Q: The target is the CRISPR-associated endoribonuclease Cas2 from Cyanobacteriota.

Its sequence is: MAIKLLYLIIYDLPDDKAANKRRNRLHKMLSGYGEWTQYSVFECFLTATQFARLQIQIERLIKPETDSVRIYILDTGAIKRTLVYGSKRPRQPEAIIL

The starting antibody Fv is: VH: QVQLVQSGAEVKKPGSSVKVSCKASGGSFSLYFISWVRQAPGQGLEWMGWILPLVGHTNYAQKFQGRVIITADESSNTAYMELNSLKSEDTAVYYCAKVGGLSLLSGSSDKYYGFDIWGQGTMVTVSS VL: DIVLTQTPLSLPVSLGDQASISCRSSQSLLYLDGNNYLHWYLQKPGQSPKLLIYKASNRLSGVPDRFSGSGSGTDFTLKISRVEAEDLGVYFCSQSVDRGRVTFGAGTKLELK

Backbone model:
Amino acid sequence: MAIKLLYLIIYDLPDDKAANKRRNRLHKMLSGYGEWTQYSVFECFLTATQFARLQIQIERLIKPETDSVRIYILDTGAIKRTLVYGSKRPRQPEAIIL
Amino acid sequence: QVQLVQSGAEVKKPGSSVKVSCKASGGSFSLYFISWVRQAPGQGLEWMGWILPLVGHTNYAQKFQGRVIITADESSNTAYMELNSLKSEDTAVYYCAKVGGLSLLSGSSDKYYGFDIWGQGTMVTVSS
Amino acid sequence: DIVLTQTPLSLPVSLGDQASISCRSSQSLLYLDGNNYLHWYLQKPGQSPKLLIYKASNRLSGVPDRFSGSGSGTDFTLKISRVEAEDLGVYFCSQSVDRGRVTFGAGTKLELK
Repeated sequence: MAIKLLYLIIYDLPDDKAANKRRNRLHKMLSGYGEWTQYSVFECFLTATQFARLQIQIERLIKPETDSVRIYILDTGAIKRTLVYGSKRPRQPEAIIL
Repeated sequence: QVQLVQSGAEVKKPGSSVKVSCKASGGSFSLYFISWVRQAPGQGLEWMGWILPLVGHTNYAQKFQGRVIITADESSNTAYMELNSLKSEDTAVYYCAKVGGLSLLSGSSDKYYGFDIWGQGTMVTVSS
Repeated sequence: DIVLTQTPLSLPVSLGDQASISCRSSQSLLYLDGNNYLHWYLQKPGQSPKLLIYKASNRLSGVPDRFSGSGSGTDFTLKISRVEAEDLGVYFCSQSVDRGRVTFGAGTKLELK
């Protein structure tokens, strides 16, 4: 049974014609994996295998000299316990920066 | 229902810093985007930046980049906006606001509301 | 940044009048999901702004149906079918489509003649 985690994917690309095309392609690609919330943020609930595939697709699409993609990997069980019981949440791991 | 309560008015000297607090009650603080917006006397609204408290991620308006620091303390359900190197032009009412719609993890199709809940505002006066 | 131009800046009315406020954007606010990320706020004297309309035409719960929003792309309108005293104040449009950055129009003051 494959375990799924929440991946918050936050991207920021420059405002030029080529980058806007990449942004639109990135949005469409991410829509196949999760839901857009706002502010160039996606919620993707993925297995490790699905995430590995997504990461490769992102790397092939972006221009690392100008584009920023931050991926926060979250354990929803720990988050739910924190939010329901008011417990101090453990520090989240650092973002994967592509 | 979410409510946002801000710290009291402040009077500051030019060149100093101010840190305004915004305490949330109701709802799941970590899962909402919190924005800061200011309004100089007799002027319009000016967005400063937002934070997603769950991961501490911020986005700042270009005008304030390098001078503004937005943070969140999940243990106290409080967001903070710190503005450095104050000038007389920074005299304004500073608001925190919640980005509307359902929180993260809700799965709702309703997304990208404007700012649906606002704090009461904090007057910051910068004078010599 | 996306510039929002509101007209008029001041709109004198009598109670019971129809009112119309325009917001024009320097760039399209129509996003890939088919929605226009343009919002309308009312700020009454001495109060915080309050959201009225989100995504161009959707009334927030509790907002009277005399308020209606319309438009797409770069041109948007807020209409009030019959102005009441509680409607007086400053109206702002705002966009949230630009790469997670927010801008506001300069405001339109709805005031009694």

A: Every structure and every effect on binding described here is computed, not measured.

Q: Numbering each chain sequentially, what happens with heavy L54→R and light Y31→L?

A: Predicted affinity decreases sharply. In the starting design, heavy L54 in CDR-H2 rests against target L74, and its backbone hydrogen-bonds to target R89, which might repel an arginine. Light Y31 in CDR-L1 meets target W36 and H27, making a hydrogen bond to the latter that leucine cannot. The candidate has no reliable pose to check these ideas against, and the starting design remains the baseline.

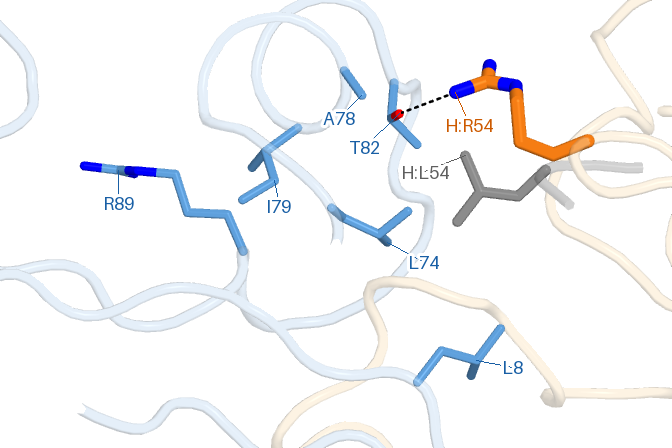
Heavy L54→R, with the old side chain gray, the new one orange, and target residues including L74, I79 and R89 blue. Each close-up shows one of several predicted models, with close polar atoms joined by dashes; some don't hold up in repeat predictions, and the text doesn't count them.

Q: What about heavy V99→H with light Y31→R?

A: There is a large decrease in predicted affinity. Heavy V99 in CDR-H3 lies against target Y39, and light Y31 against target H27 and W36. Polar or charged replacements may suit these rings poorly, though the new contacts are uncertain.

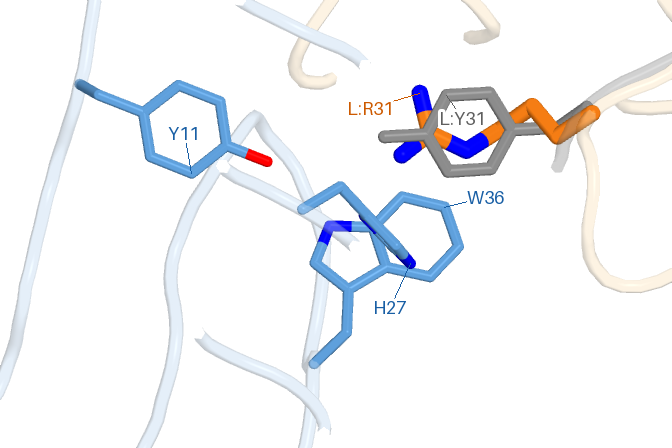
Light Y31→R, overlaid on the baseline pose near target H27 and W36.

Q: And heavy F33→Y with light G100→A?

A: Predicted affinity falls steeply, leaving no dependable pose. Heavy F33 in CDR-H1 nestles among target Q38, Y39 and V41, while light G100 in CDR-L3 grazes that same tyrosine. An added hydroxyl or methyl could crowd this patch.

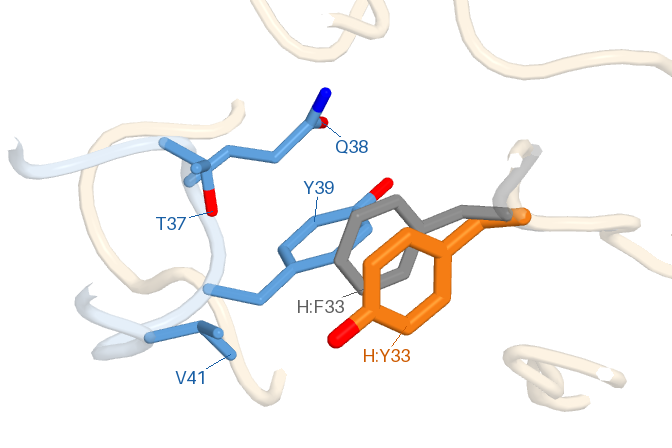
Heavy F33→Y, overlaid on the baseline pose beside target Q38, Y39 and V41.

Q: How do heavy H57→Y and light G100→Y fare?

A: They greatly decrease predicted affinity. Heavy H57 in CDR-H2 contacts target I10 and hydrogen-bonds to target Y72. Tyrosine might disrupt that bond, or prove too bulky in place of the light-chain glycine, but the modelled complex is too uncertain to say.

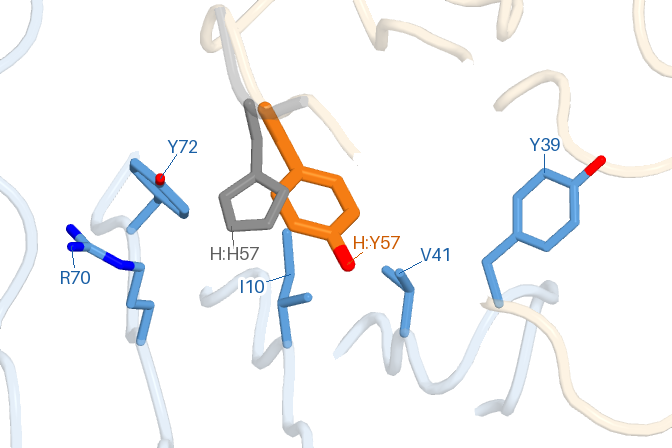
Heavy H57→Y, overlaid on the baseline pose near target I10 and Y72.

Q: Suppose heavy F33→Y is paired with light Y31→I?

A: Again predicted affinity drops a long way, with no trustworthy pose. Isoleucine cannot keep the hydrogen bond to target H27. Both candidates carrying heavy F33→Y fare badly, which casts suspicion on a hydroxyl near target Y39 and V41 without isolating it.

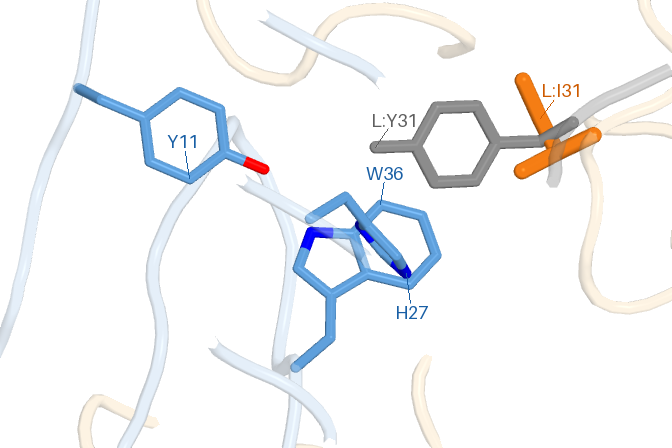
Light Y31→I, overlaid on the baseline pose beside target H27 and W36.

Q: What comes of heavy Y112→P with light G100→A?

A: A steep decrease in predicted affinity. Heavy Y112 in CDR-H3 only brushes target Q38, as light G100 does target Y39, so the old contacts explain little and the new ones are unclear. Adding proline or removing glycine may restrict the loops' shapes.

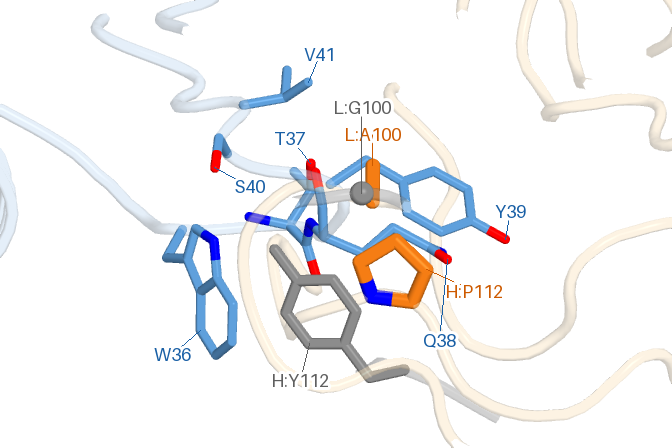
Heavy Y112→P and light G100→A, overlaid on the baseline pose around target Q38 and Y39.

Q: What about heavy V99→L with heavy L105→G?

A: Predicted affinity increases, and this candidate becomes the baseline. Heavy L99 keeps the contact with target Y39 and adds a backbone hydrogen bond to it. Heavy position 105 gives up its packing against target L6 and its backbone bond to target E43. In exchange, heavy L102 settles against target L8 and E43, and the backbone of heavy S103 bonds to that glutamate. CDR-H3 seems to reseat itself along the target's strands, though neither substitution can be credited alone.

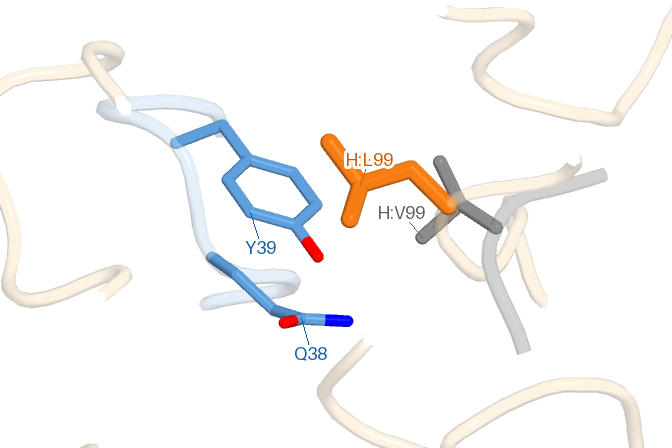
Heavy V99→L beside target Q38 and Y39.

Q: How about heavy L102→A, heavy G107→D and light Y37→W?

A: Predicted affinity decreases, so the baseline stands. Alanine loses heavy L102's contacts with target L8 and E43, and heavy position 107 has no lasting contact either way. Light W37 in CDR-L1 keeps target W36 and adds Q38. The pose shifts: heavy L104 packs against target L8 and E43, and heavy K111 forms a salt bridge to the latter, but heavy S103 and L104 lose their hydrogen bonds to it. The gains apparently fail to cover the losses.

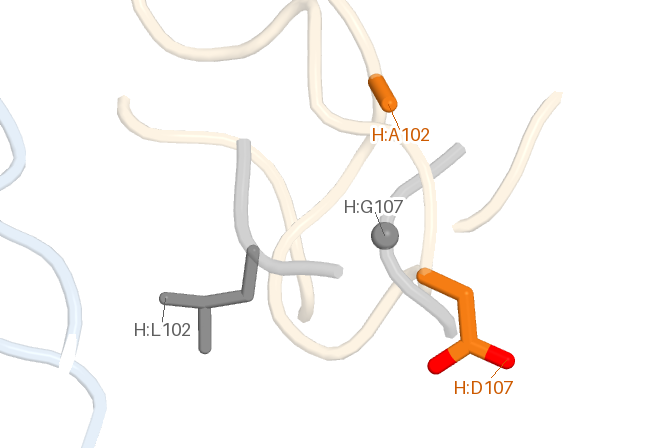
Heavy L102→A and G107→D, with the old binder overlaid on the new pose and no target residue near enough to draw.

Q: And heavy F33→L, heavy L54→E and light S96→D?

A: Together they decrease predicted affinity severely, and no clear pose emerges. The heavy-chain ring against target Y39 and V41 is gone. Acids also replace heavy L54, near target L8 and L74, and light S96 in CDR-L3, near target Y39. Charge may be costly beside such nonpolar surfaces.

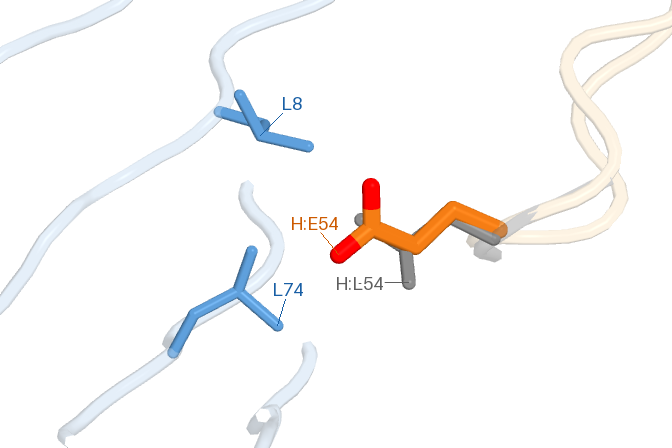
Heavy L54→E, overlaid on the baseline pose near target L8 and L74.

Q: What do heavy Y112→L and light Y31→I do?

A: They increase predicted affinity, and both join the baseline. Heavy L112 skims target Q38 as tyrosine did. Light I31 stays against target W36 but lets go of H27, which light D98 now contacts. That aspartate also bonds to target S40 through a backbone hydrogen bond in place of its earlier one, and heavy L99 reaches target Q38. Light Y31→I fares badly alongside heavy F33→Y in the starting design, so its partner or background evidently matters.

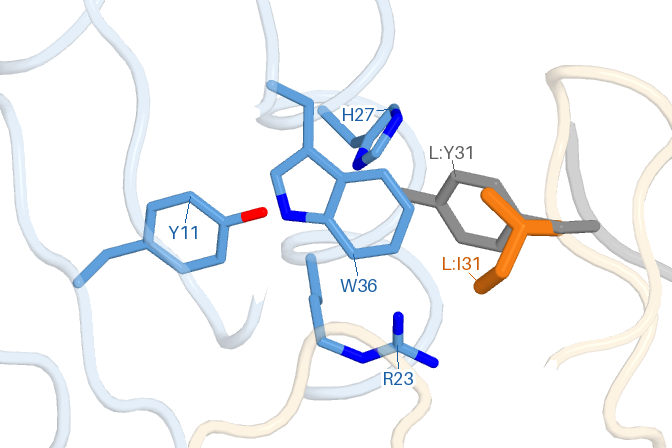
Light Y31→I among target Y11, R23, H27 and W36.

Q: What follows from heavy S28→T, H57→W and G114→E?

A: Predicted affinity decreases greatly. Heavy W57 keeps target I10 but trades R70 and Y72, hydrogen bond included, for S40 and V41. Heavy T28 in CDR-H1 just reaches target L83, and heavy E114 in CDR-H3 makes no stable contact. In the shifted pose, heavy S35 loses a hydrogen bond to target Y39, while heavy L99 exchanges packing against target Q38 and Y39 for a backbone bond to Y39. The larger ring may be displacing the binder.

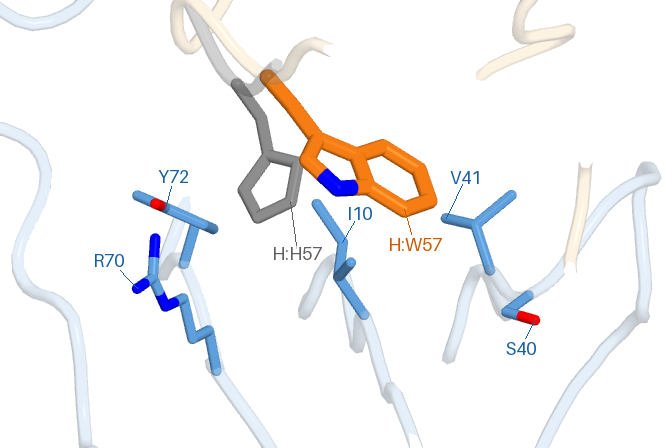
Heavy H57→W among target I10, S40, V41, R70 and Y72.

Q: And just heavy S28→T and H57→W?

A: The decrease in predicted affinity is again large, this time without a reliable pose. Heavy G114→E is therefore not needed for such a loss. Disturbing the histidine's contacts with target I10, R70 and Y72 is a plausible cause, but the threonine is not cleared.

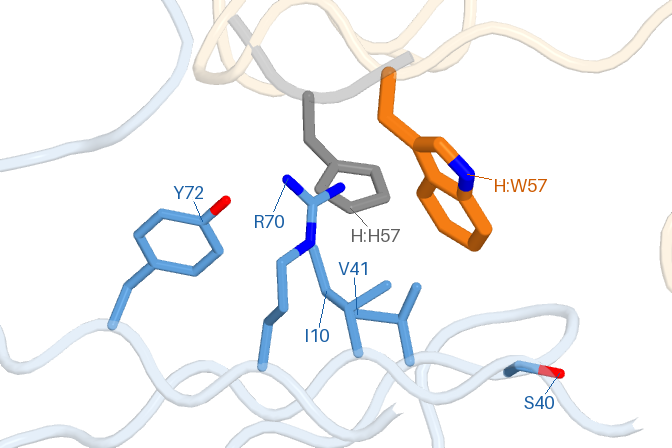
Heavy H57→W near target I10, R70 and Y72.

Q: How do heavy L52→Y, heavy L54→Y and light R99→V fare?

A: Predicted affinity plunges. Light R99 in CDR-L3 has a salt bridge to target D15 and a hydrogen bond to target N20, despite lying near the like-charged target R23. Valine can make neither. The CDR-H2 leucines only graze target L8, and where the tyrosines would sit is unresolved.

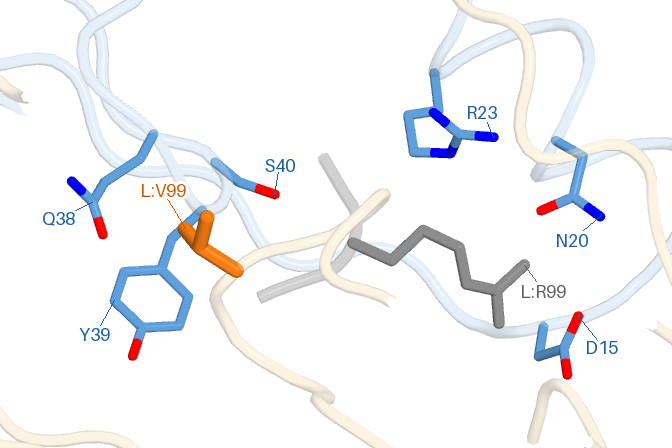
Light R99→V, overlaid on the baseline pose near target D15, N20 and R23.

Q: What about heavy F29→L, heavy V55→A and light L32→I?

A: This candidate shows a major decrease in predicted affinity and cannot be placed reliably. Heavy V55 in CDR-H2 leans on target Y72, and light L32 in CDR-L1 on target K28, so trimming or reshaping them could loosen the fit. Heavy F29 has no consistent target contact but may support CDR-H1.

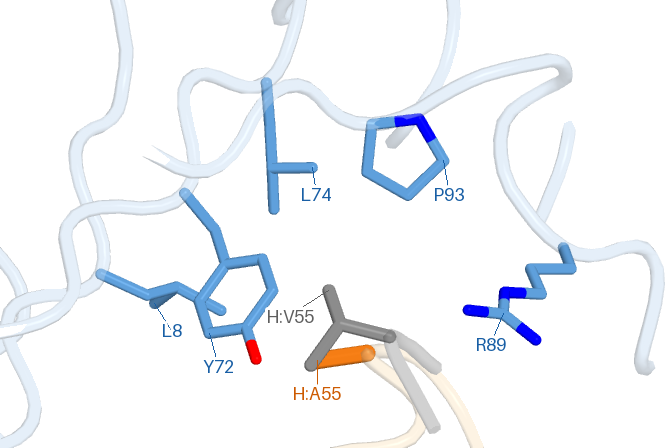
Heavy V55→A, overlaid on the baseline pose near target Y72 and L74.

Q: And heavy L54→Y with heavy G101→A?

A: Predicted affinity falls far below the baseline's. Heavy L54 lightly touches target L8 and L74, and heavy G101 in CDR-H3 skims target T37. These faint contacts don't explain the loss, and the new pose is uncertain.

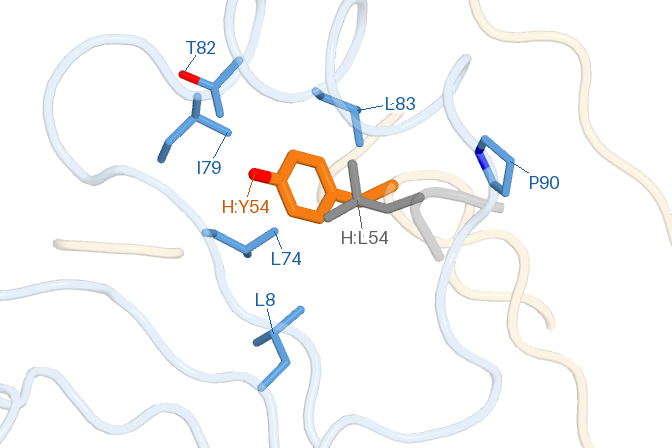
Heavy L54→Y near target L8, L74, I79 and L83.

Q: What happens with heavy L54→F and light R99→Y?

A: They decrease predicted affinity sharply, with no convincing pose. Tyrosine cannot replace the salt bridge to target D15, and phenylalanine may fit poorly beside target L8 and L74. Either could be responsible.

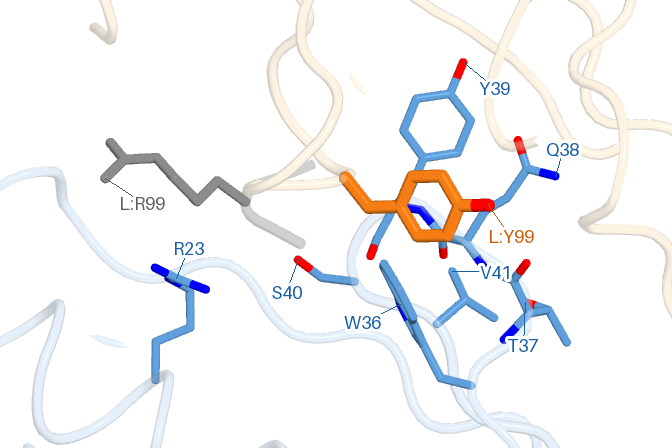
Light R99→Y, overlaid on the baseline pose near target R23, Y39 and S40.

Q: How about heavy W50→L, H57→W and G114→E?

A: Predicted affinity increases, making this the baseline. Heavy L50 in CDR-H2 retains the contact with target Y39. Heavy W57 loses target R70 and the hydrogen bond to Y72, but spreads over target I10, V41 and Y72. Heavy E114 has no steady contact. Elsewhere, heavy L54 reaches target I79 and framework heavy E74 regains a salt bridge to target R89. Heavy S35 and L99 change contacts as they do with heavy S28→T, H57→W and G114→E. Shrinking heavy position 50 may make room for the new tryptophan, though the absence of heavy S28→T could also matter.

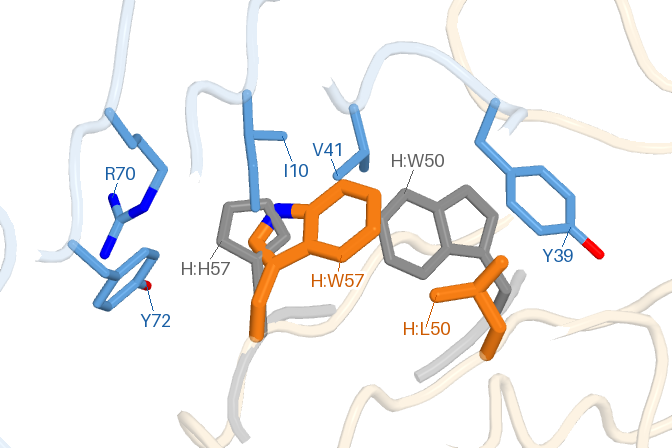
Heavy H57→W and W50→L beside target I10, Y39, V41 and Y72.

Q: What do heavy L52→F, light L32→A and light Y37→M do?

A: Predicted affinity decreases steeply, and the pose becomes unreliable. Light L32 lies against target H27 and K28, and light Y37 against target W36, so their replacements may cover those residues less well. Heavy position 52 also gains bulk near target L8.

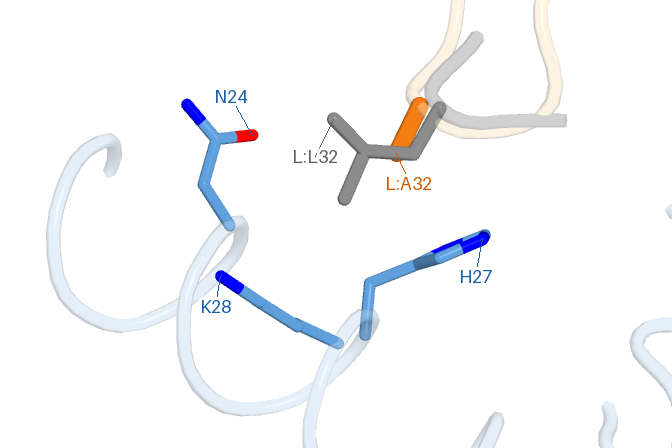
Light L32→A, overlaid on the baseline pose near target N24, H27 and K28.

Q: Which design is best overall?

A: The one carrying heavy W50→L, H57→W, V99→L, L105→G, Y112→L and G114→E, plus light Y31→I. Its predicted affinity is far above the starting design's, and its interface is confidently modelled.

Its sequence is: VH: QVQLVQSGAEVKKPGSSVKVSCKASGGSFSLYFISWVRQAPGQGLEWMGLILPLVGWTNYAQKFQGRVIITADESSNTAYMELNSLKSEDTAVYYCAKLGGLSLGSGSSDKLYEFDIWGQGTMVTVSS VL: DIVLTQTPLSLPVSLGDQASISCRSSQSLLILDGNNYLHWYLQKPGQSPKLLIYKASNRLSGVPDRFSGSGSGTDFTLKISRVEAEDLGVYFCSQSVDRGRVTFGAGTKLELK

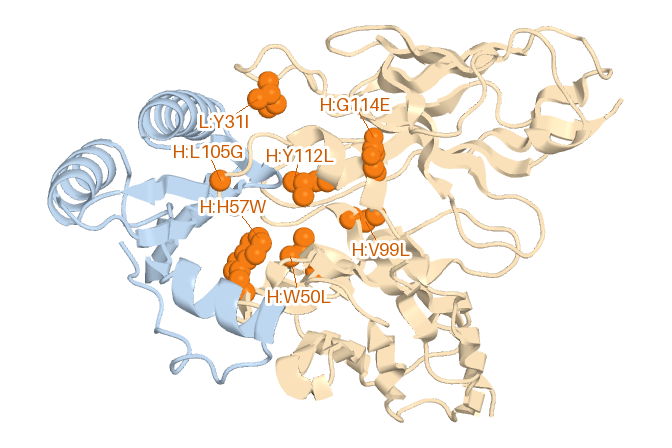
The whole final complex, with the target pale blue, the binder pale orange and side chains that differ from the start as orange spheres.

Q: What does this target want from a binder?

A: The predictions favor hydrophobic cover for the target's Y39 loop and neighboring strands. Heavy F33, heavy L50 and light V102 surround target Y39, while heavy L54, V55, W57 and L102 cover target L8, I10, V41, Y72 and L74. Light I31 and Y37 supply an aliphatic and an aromatic partner for target W36, and light L32 and heavy L31 rest on the target's helices.

They also favor CDR-H3 backbone hydrogen bonds, from heavy L99 to target Y39 and from heavy S103 and L104 to target E43. The best design keeps an acid at heavy 74 facing target R89, arginine at light 99 near target D15, and glycine at light 100 bonded to target S40.

Predicted affinity decreases in every candidate that replaces heavy F33, light L32, light Y37, light R99 or light G100, or that puts a ring at heavy 52 or a ring or charge at heavy 54. Those are the changes to avoid, provisionally, since none is tested alone and the same substitution can appear in both a gain and a loss.